A phenylalanine on a helix, close to a strand that carries a glutamine, marks this site on the ribonuclease P protein component of Hydrotalea. The binder is a 120-residue nanobody, numbered sequentially along its chain rather than by an antibody scheme. All structures and binding effects described here are computed, and none has been measured.

Target sequence: MSGLFSYSKHEKLKSRKQIEVLFVKGMQLYSYPFKILYQIAPRTGDDAVLKAGVTVSSRHFKKAVQRNRIKRLMREAYRLNKVKLQQLLTEKPHQLYLFIIYVGKEMPNQQKLHSASHKLLVQLYQILHEMDTKNT

Starting nanobody: QVKLQQSGGGLVQPGGSLRLSCAASESITINDAMGWYRQAPGNQRELVATIDYDDFPLYADSVKGRFTISRDNAKNTVYLQMNNLEPGDTAVYYCNLIRRTVTGPPEHYWGQGTQVTVSS

Structure prediction before any mutation:
């Protein structure tokens, strides 16, 4: 069942234009050590229901090697924690675009990133879940 | 309401350089990004560059590698260094501050605009 925890090419937010839209029009959620930009859009048949990209603030990490290591840890944490949110989205008329920014001051450990990623994605789950209950 | 005061701009020959500055009337928070948009006659206003509180810059493809955005938090000021200017860079440049919220659309604040003209 590798597909459940996969983070395939189609689920990655890499389009420069899509990232630009998040910076210009997106909403922001802050849950240290993460800052995210997100946008909820009407569902289309062409995109994955959940697309996410990760990056690292250059404010505290000047070397690309450091940033790339953090990005790798972030992708692993996201891949393992996205499943409930992704499943919720398959039941809704929405798509979710995420840009997840590590704003921590120190090199993270894997356990801390997993816990923080879980907390963040639960918050997003609650936001999306409540959108439908307020409309009923 | 945030007020944005721009400075810089002017006339320069192709290949030249200019530096724009923009100071905000309030302290910048983690919810904020600052940058520049530009508008040439007959065109829509377009993003040039933006930098958020965490020093993550985003550039339009047309200026990448030629323009550099930076920030001085002590002065609530952002700078745009524009190198290797081309006639296509001629426009009115507007400073912008984006203030994001958790569930609503972000607020945009605009400076007065400054003309940049690149001609031989």
């Amino acid at each position: 069942m590798s597909g459940l925890f996969s983070y395939s090419k189609h689920e990655k937010l890499k389009s420069r234009k899509q990232i630009e839209v998040l910076f210009v029009k997106g909403m922001q959620l802050y849950s240290y050590p993460f800052k995210i930009l997100y946008q909820i859009a009407p569902r289309t048949g062409d995109d994955a229901v959940l697309k996410a990209g990760v990056t690292v603030s250059s404010r505290h990490f000047k070397k690309a090697v450091q940033r790339n290591r953090i990005k790798r840890l972030m992708r692993e944490a996201y891949r393992l924690n996205k499943v409930k949110l992704q499943q919720l989205l398959t039941e809704k008329p929405h798509q979710l675009y995420l840009f997840i920014i590590y704003v921590g001051k120190e090199m993270p450990n894997q356990q801390k990133l997993h816990s923080a990623s879980h907390k963040l994605l639960v918050q997003l789950y609650q936001i999306l879940h409540e959108m439908d209950t307020k409309n009923t | 309401q945030v007020k944005l005061q721009q400075s810089g701009g002017g006339l320069v020959q192709p290949g030249g350089s200019l530096r724009l500055s923009c100071a905000a009337s309030e302290s910048i928070t983690i919810n904020d990004a600052m940058g520049w948009y530009r508008q040439a006659p007959g065109n829509q206003r377009e993003l040039v560059a933006t930098i958020d509180y965490d020093d993550f810059p985003l550039y339009a493809d047309s200026v990448k590698g030629r323009f550099t955005i930076s920030r001085d938090n002590a002065k609530n000021t952002v700078y745009l260094q524009m190198n290797n200017l081309e006639p296509g860079d001629t426009a009115v440049y507007y400073c912008n501050l984006i203030r994001r919220t958790v569930t609503g659309p972000p607020e945009h604040y605009w400076g007065q605009g400054t003309q940049v003209t690149v001609s031989s």

The phenylalanine is target F23 and the glutamine is target Q28. In the starting model, the nanobody's CDR2 covers F23 and pairs aspartates with target K35, while CDR1 and CDR3 meet at Q28. Each variant edits the incumbent, the best nanobody so far.

What do L58V, R100S and V102H do together? Binder L58 rests on target R16, E20 and F23. R100 hydrogen-bonds to target Q28 and the F23 backbone, and the V102 backbone bonds to target Y38.

Result: Predicted binding is greatly reduced, and no reliable pose emerges. Serine is probably too short to replace the arginine's bonds, though any of the edits could contribute.

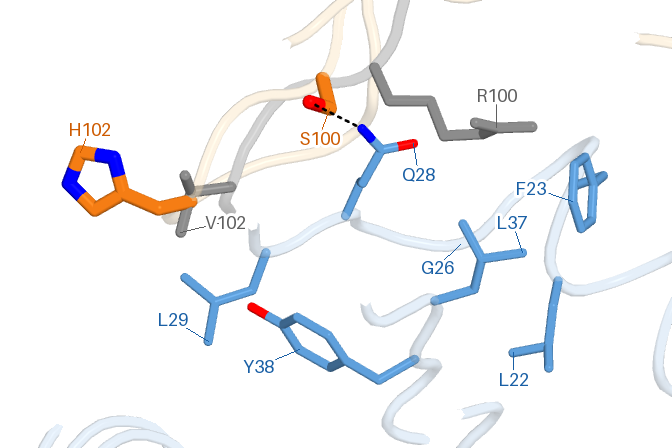
R100S and V102H near target F23, Q28 and Y38, with old side chains gray, new ones orange and target residues blue. Here and below, any dashes link polar atoms that lie close in one sampled model; some don't hold up in repeat predictions, and the text doesn't count them.

How does I98D fare, at a CDR3 isoleucine that only grazes target F23 and V24?

Result: The variant is far inferior by the score and cannot be placed with confidence. A likely cause is the cost of burying a charge beside nonpolar side chains.

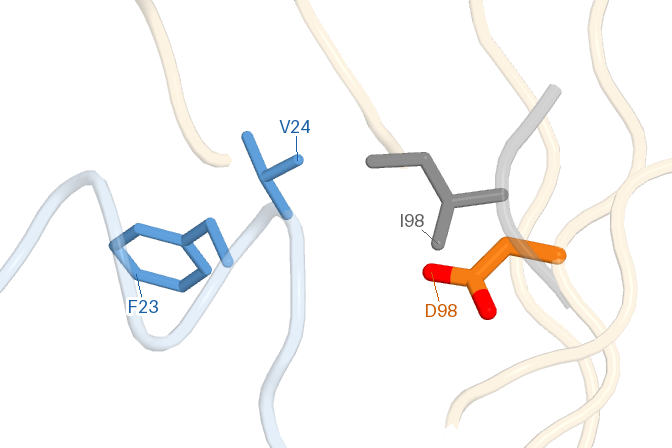
I98D beside target F23 and V24.

What follows from Y53H, F56K and T101N? Binder Y53 brushes target K35 and R59, F56 lies against target F23, T55 and F99, and T101 pairs backbones with target Q28.

Result: Predicted binding is sharply reduced, leaving the pose uncertain. Trading a ring for a charge on a largely hydrophobic patch is the chief suspect, although it is not tested alone.

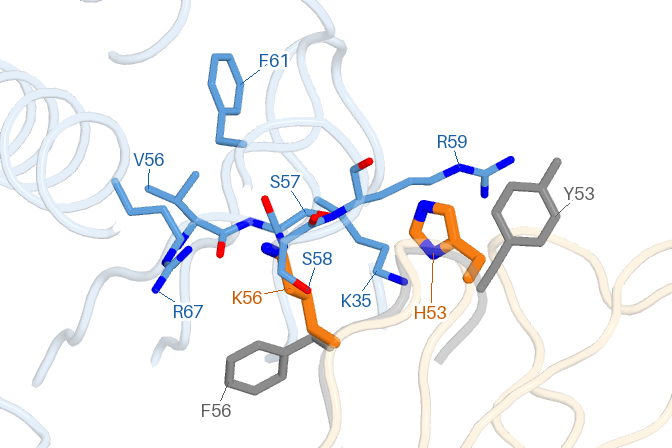
F56K and Y53H, laid onto the earlier pose, near target K35, S57 and R59.

What if CDR3 takes T101S and V102A? Both old residues hydrogen-bond through their backbones, T101 to target Q28 and V102 to target Y38.

Result: Predicted binding is improved, and both edits enter the incumbent. Those bonds survive, A102 adds a backbone pairing with target Q28, and binder I98 settles against target V24. Removing branched side chains may let the loop fit the strand more easily.

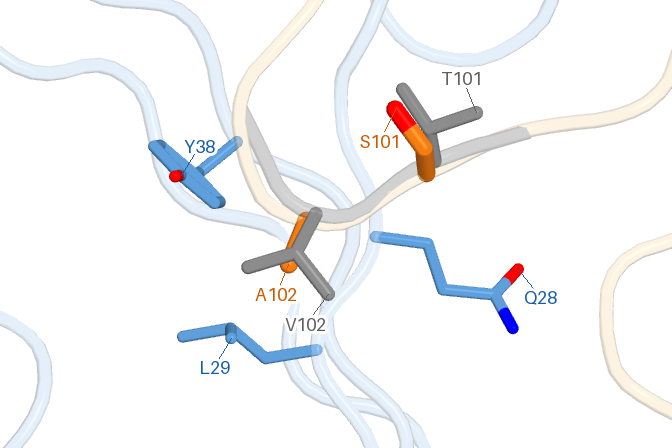
V102A and T101S beside target Q28, L29 and Y38.

How do N31I, D52S and A102G compare? Binder N31 hydrogen-bonds to target Q28, D52 forms a salt bridge with target K35, and the A102 backbone bonds to target Q28 and Y38.

Result: This combination is far inferior by the score, and the pose moves. I31 meets target Q28 and L37, S52 meets F23, and G102 still bonds to Q28. Binder R100 finds new bonds to the target backbone, but D54 also loses its bridge to target K35. The original polar pairs plausibly keep the loops aligned.

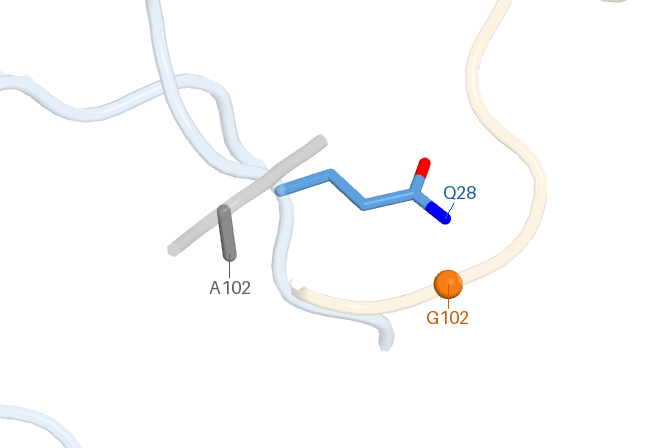
A102G near target Q28, with the old binder laid onto the new pose.

What about I30D, R100L and P106S? Binder I30 leans on target Y30, R100 bonds to target F23 and Q28, and P106 rests on target K25.

Result: Predicted binding is much reduced, with no dependable pose. Leucine cannot supply side-chain hydrogen bonds and the other edits remove nonpolar surface, so several losses may add up.

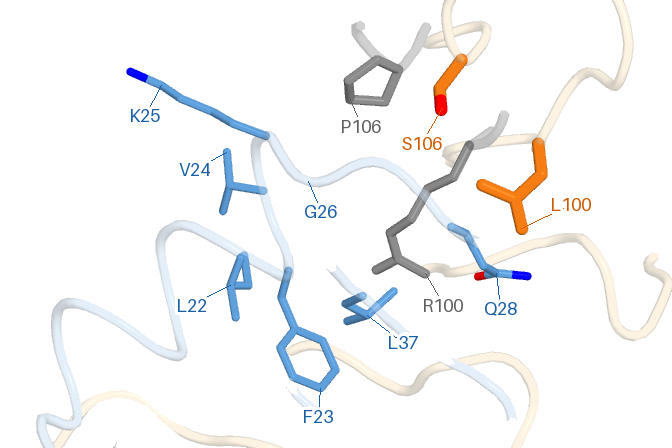
R100L and P106S, laid onto the earlier pose, near target F23, K25 and Q28.

Where do L58M and S101V lead? In the incumbent, L58 touches target F23 and S101 pairs backbones with target Q28.

Result: The variant is inferior by the score. M58 reaches target I19, E20 and F23, and V101 keeps the backbone bond. Elsewhere, binder I30 gains contact with target K35, while H108 stops resting on target V24. The methionine's wider reach brings no net benefit here, and the contacts do not single out a cause.

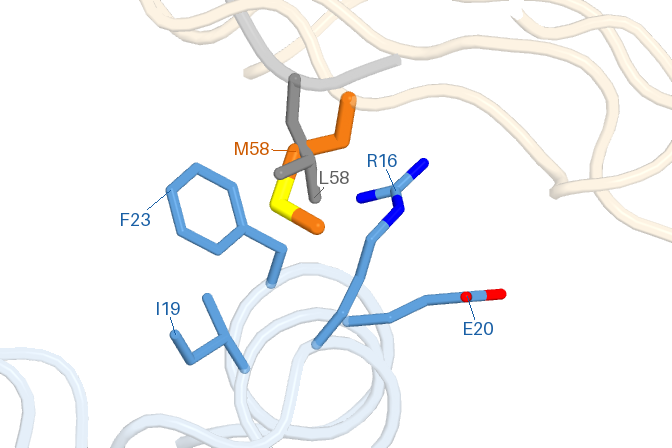
L58M among target R16, I19, E20 and F23.

What does G104S do, at a CDR3 glycine that just skims target M27?

Result: Predicted binding is improved, so S104 is carried forward. The serine hardly engages M27 either, but neighbouring binder T103 now lies against target I127. The benefit may be indirect, with serine restricting a flexible loop.

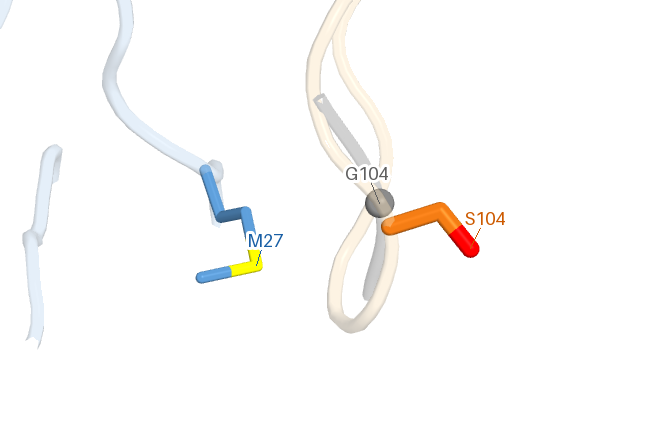
G104S beside target M27.

How does the nanobody respond to T50S, F56N and A102F? Its T50 grazes target F23, F56 sits among target F23, T55, S57 and I101, and the A102 backbone bonds to target Y38.

Result: Predicted binding is greatly reduced, and the placement becomes unreliable. Losing the ring at 56 is a plausible reason, as is crowding from the new one at 102.

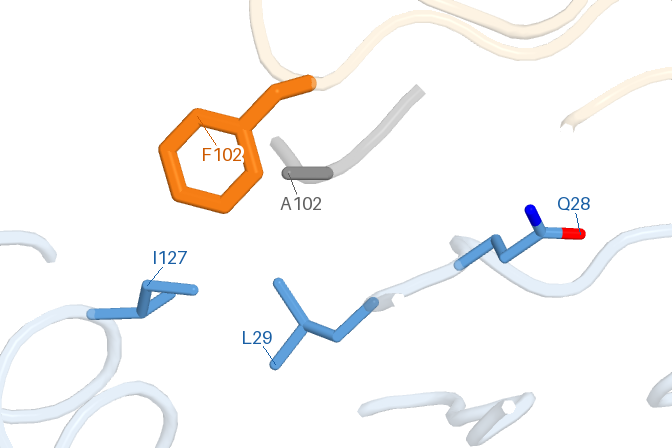
A102F, laid onto the earlier pose, near target Q28, L29 and I127.

What happens with S101H, where the serine pairs backbones with target Q28?

Result: Predicted binding is essentially unchanged, and the incumbent keeps S101. Histidine makes the same main-chain bond, which may explain why the swap is tolerated.

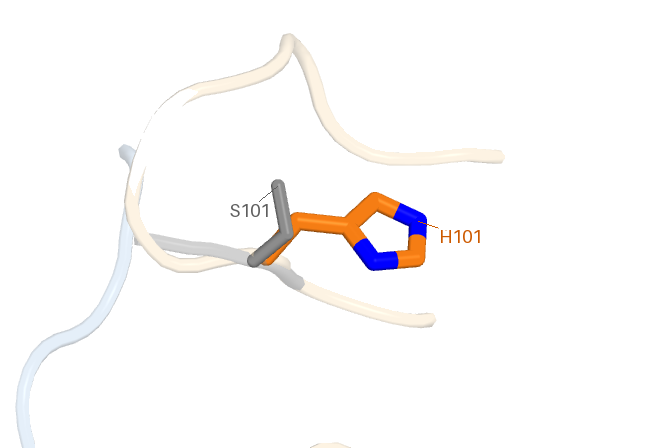
S101H, with no target residue near enough to draw.

What comes of D52L and P106E? Binder D52 pairs with the charge of target K35, and P106 lies over target K25 and G26.

Result: The pair is far inferior by the score and yields no convincing pose. The lost salt bridge may be responsible, or the loss of proline's rigidity.

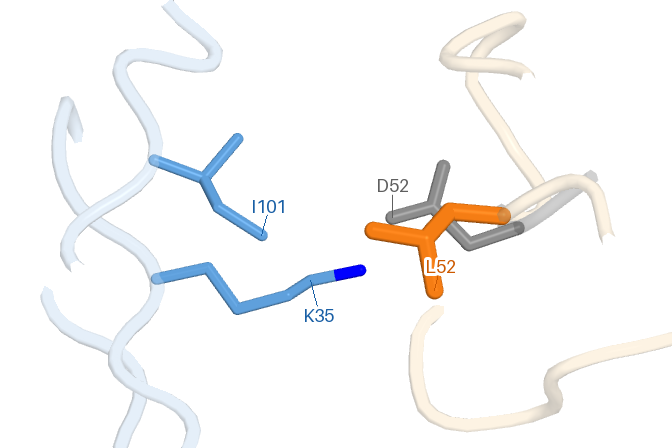
D52L, laid onto the earlier pose, near target K35 and I101.

How do D32Q, F56Y and R100Y fare? Binder D32, in CDR1, has no consistent partner. F56 touches target F23, T55, S57 and I101, while R100 bonds to target F23 and Q28 and lies along L37.

Result: The variant is superior by the score, and all three edits join the incumbent. Y56 keeps the ring contacts and adds a hydrogen bond to target T55. Y100 retains the bond to the F23 backbone and nestles against target F23, Q28 and L37. Q32 still has no steady partner. Tyrosine's mix of ring and hydroxyl seems suited to these partly polar surfaces, though no single edit can take the credit.

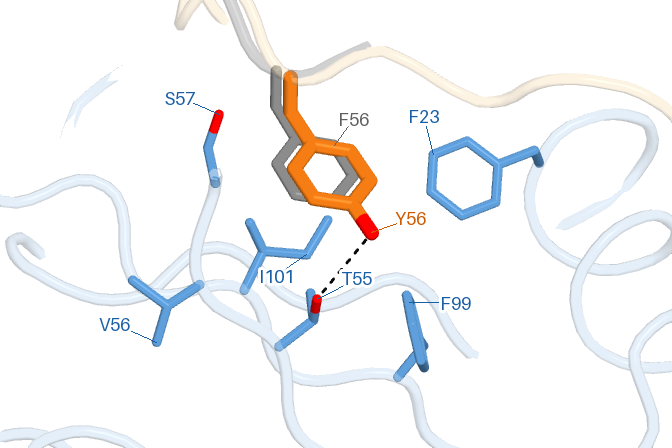
F56Y among target F23, T55, S57 and I101.

What is the effect of P57R, Y100S and S104W? Binder P57 rests on target R59, Y100 spans target F23, Q28 and L37, and S104 skims target M27.

Result: Predicted binding is heavily reduced. S100 touches only target Q28, while R57 merely brushes target S58 and W104 target M27. Binder Y56 loses its bond to target T55, and T103 leaves target I127. Removing the ring at 100 probably accounts for part of the drop.

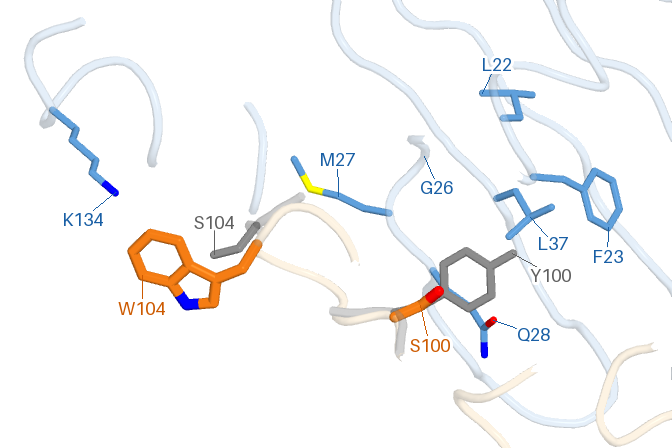
Y100S and S104W near target F23, M27, Q28 and L37.

And Y100T with S101T? Binder Y100 bonds to the target F23 backbone and covers Q28 and L37, while S101 pairs backbones with Q28.

Result: This variant is far inferior by the score. T100 touches and hydrogen-bonds to target Q28 but no longer reaches F23 or L37. T101 keeps its backbone bond, and binder T103 loses target I127. Since earlier incumbents held their pose with threonine at 101, the shortened residue 100 is the likelier cause.

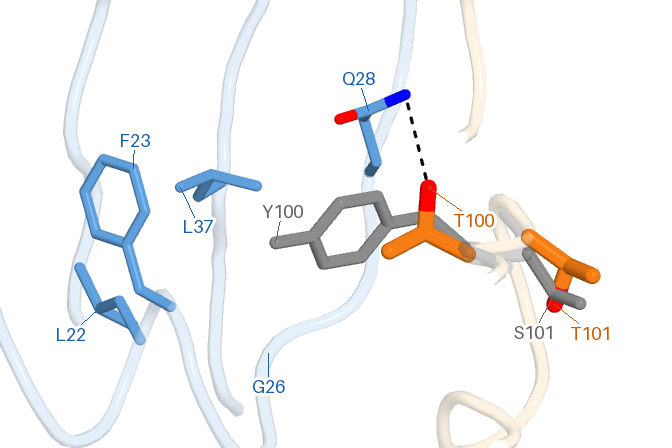
Y100T and S101T near target F23, Q28 and L37.

What do N31L, S104D and H108R bring? Binder N31 bonds to target Q28, S104 grazes target M27, and H108 lies against target V24 and bonds to its backbone.

Result: Predicted binding is greatly reduced, with no trustworthy pose. Leucine cannot make the asparagine's side-chain bond, which may matter, but the new charges could also be at fault.

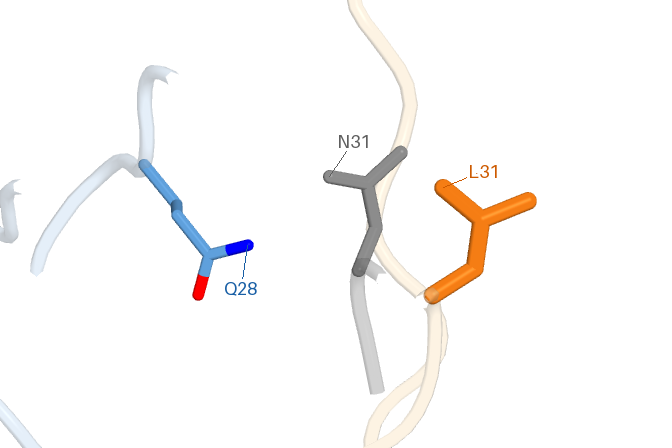
N31L, laid onto the earlier pose, beside target Q28.

How does L58P compare, where the CDR2 leucine touches target E20 and F23?

Result: It is far inferior by the score. P58 keeps contact with F23 but loses E20. Proline is shorter and lacks a backbone NH, so it may also disturb the nanobody's local structure.

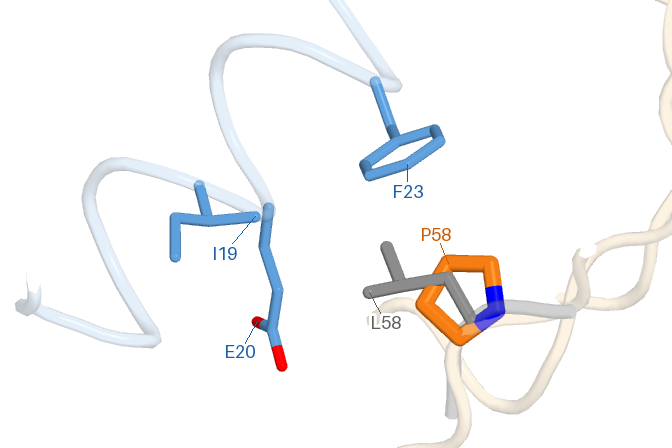
L58P beside target I19, E20 and F23.

The best design overall carries D32Q, F56Y, R100Y, T101S, V102A and G104S. Its predicted binding is greatly improved over the start, and its interface is modelled with confidence.

Final nanobody: QVKLQQSGGGLVQPGGSLRLSCAASESITINQAMGWYRQAPGNQRELVATIDYDDYPLYADSVKGRFTISRDNAKNTVYLQMNNLEPGDTAVYYCNLIRYSATSPPEHYWGQGTQVTVSS

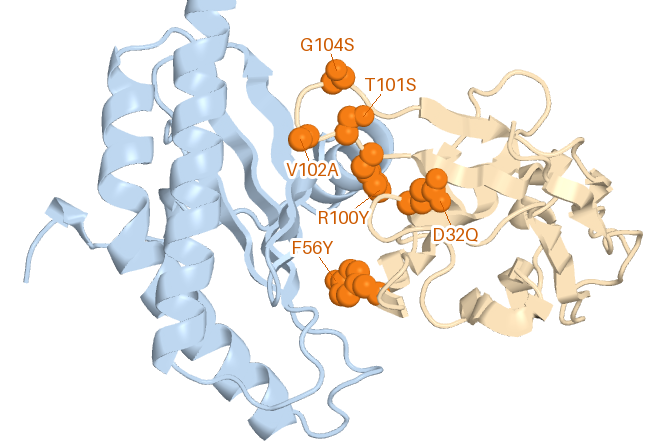
The final complex, with the target pale blue, the binder pale orange and side chains that differ from the start as orange spheres.

Against this target, the predictions favor aromatic side chains at binder positions 56 and 100, both meeting target F23. In the best design these are tyrosines that also hydrogen-bond, with leucine at 58 and isoleucine at 98 covering the same target helix. The favored polar contacts are binder D52 and D54 with target K35, N31 with target Q28, and H108 with the target V24 backbone, though none is tested alone. Along CDR3, the models prefer small residues at 101 and 102, which bond through their backbones, while tolerating histidine at 101. They also favor serine over glycine at 104.

The clearest things to avoid are aspartate at binder 98 and proline at 58. Variants with combined edits also argue against losing the ring at 56, placing a short side chain at 100, and removing the polar partners of target K35 and Q28.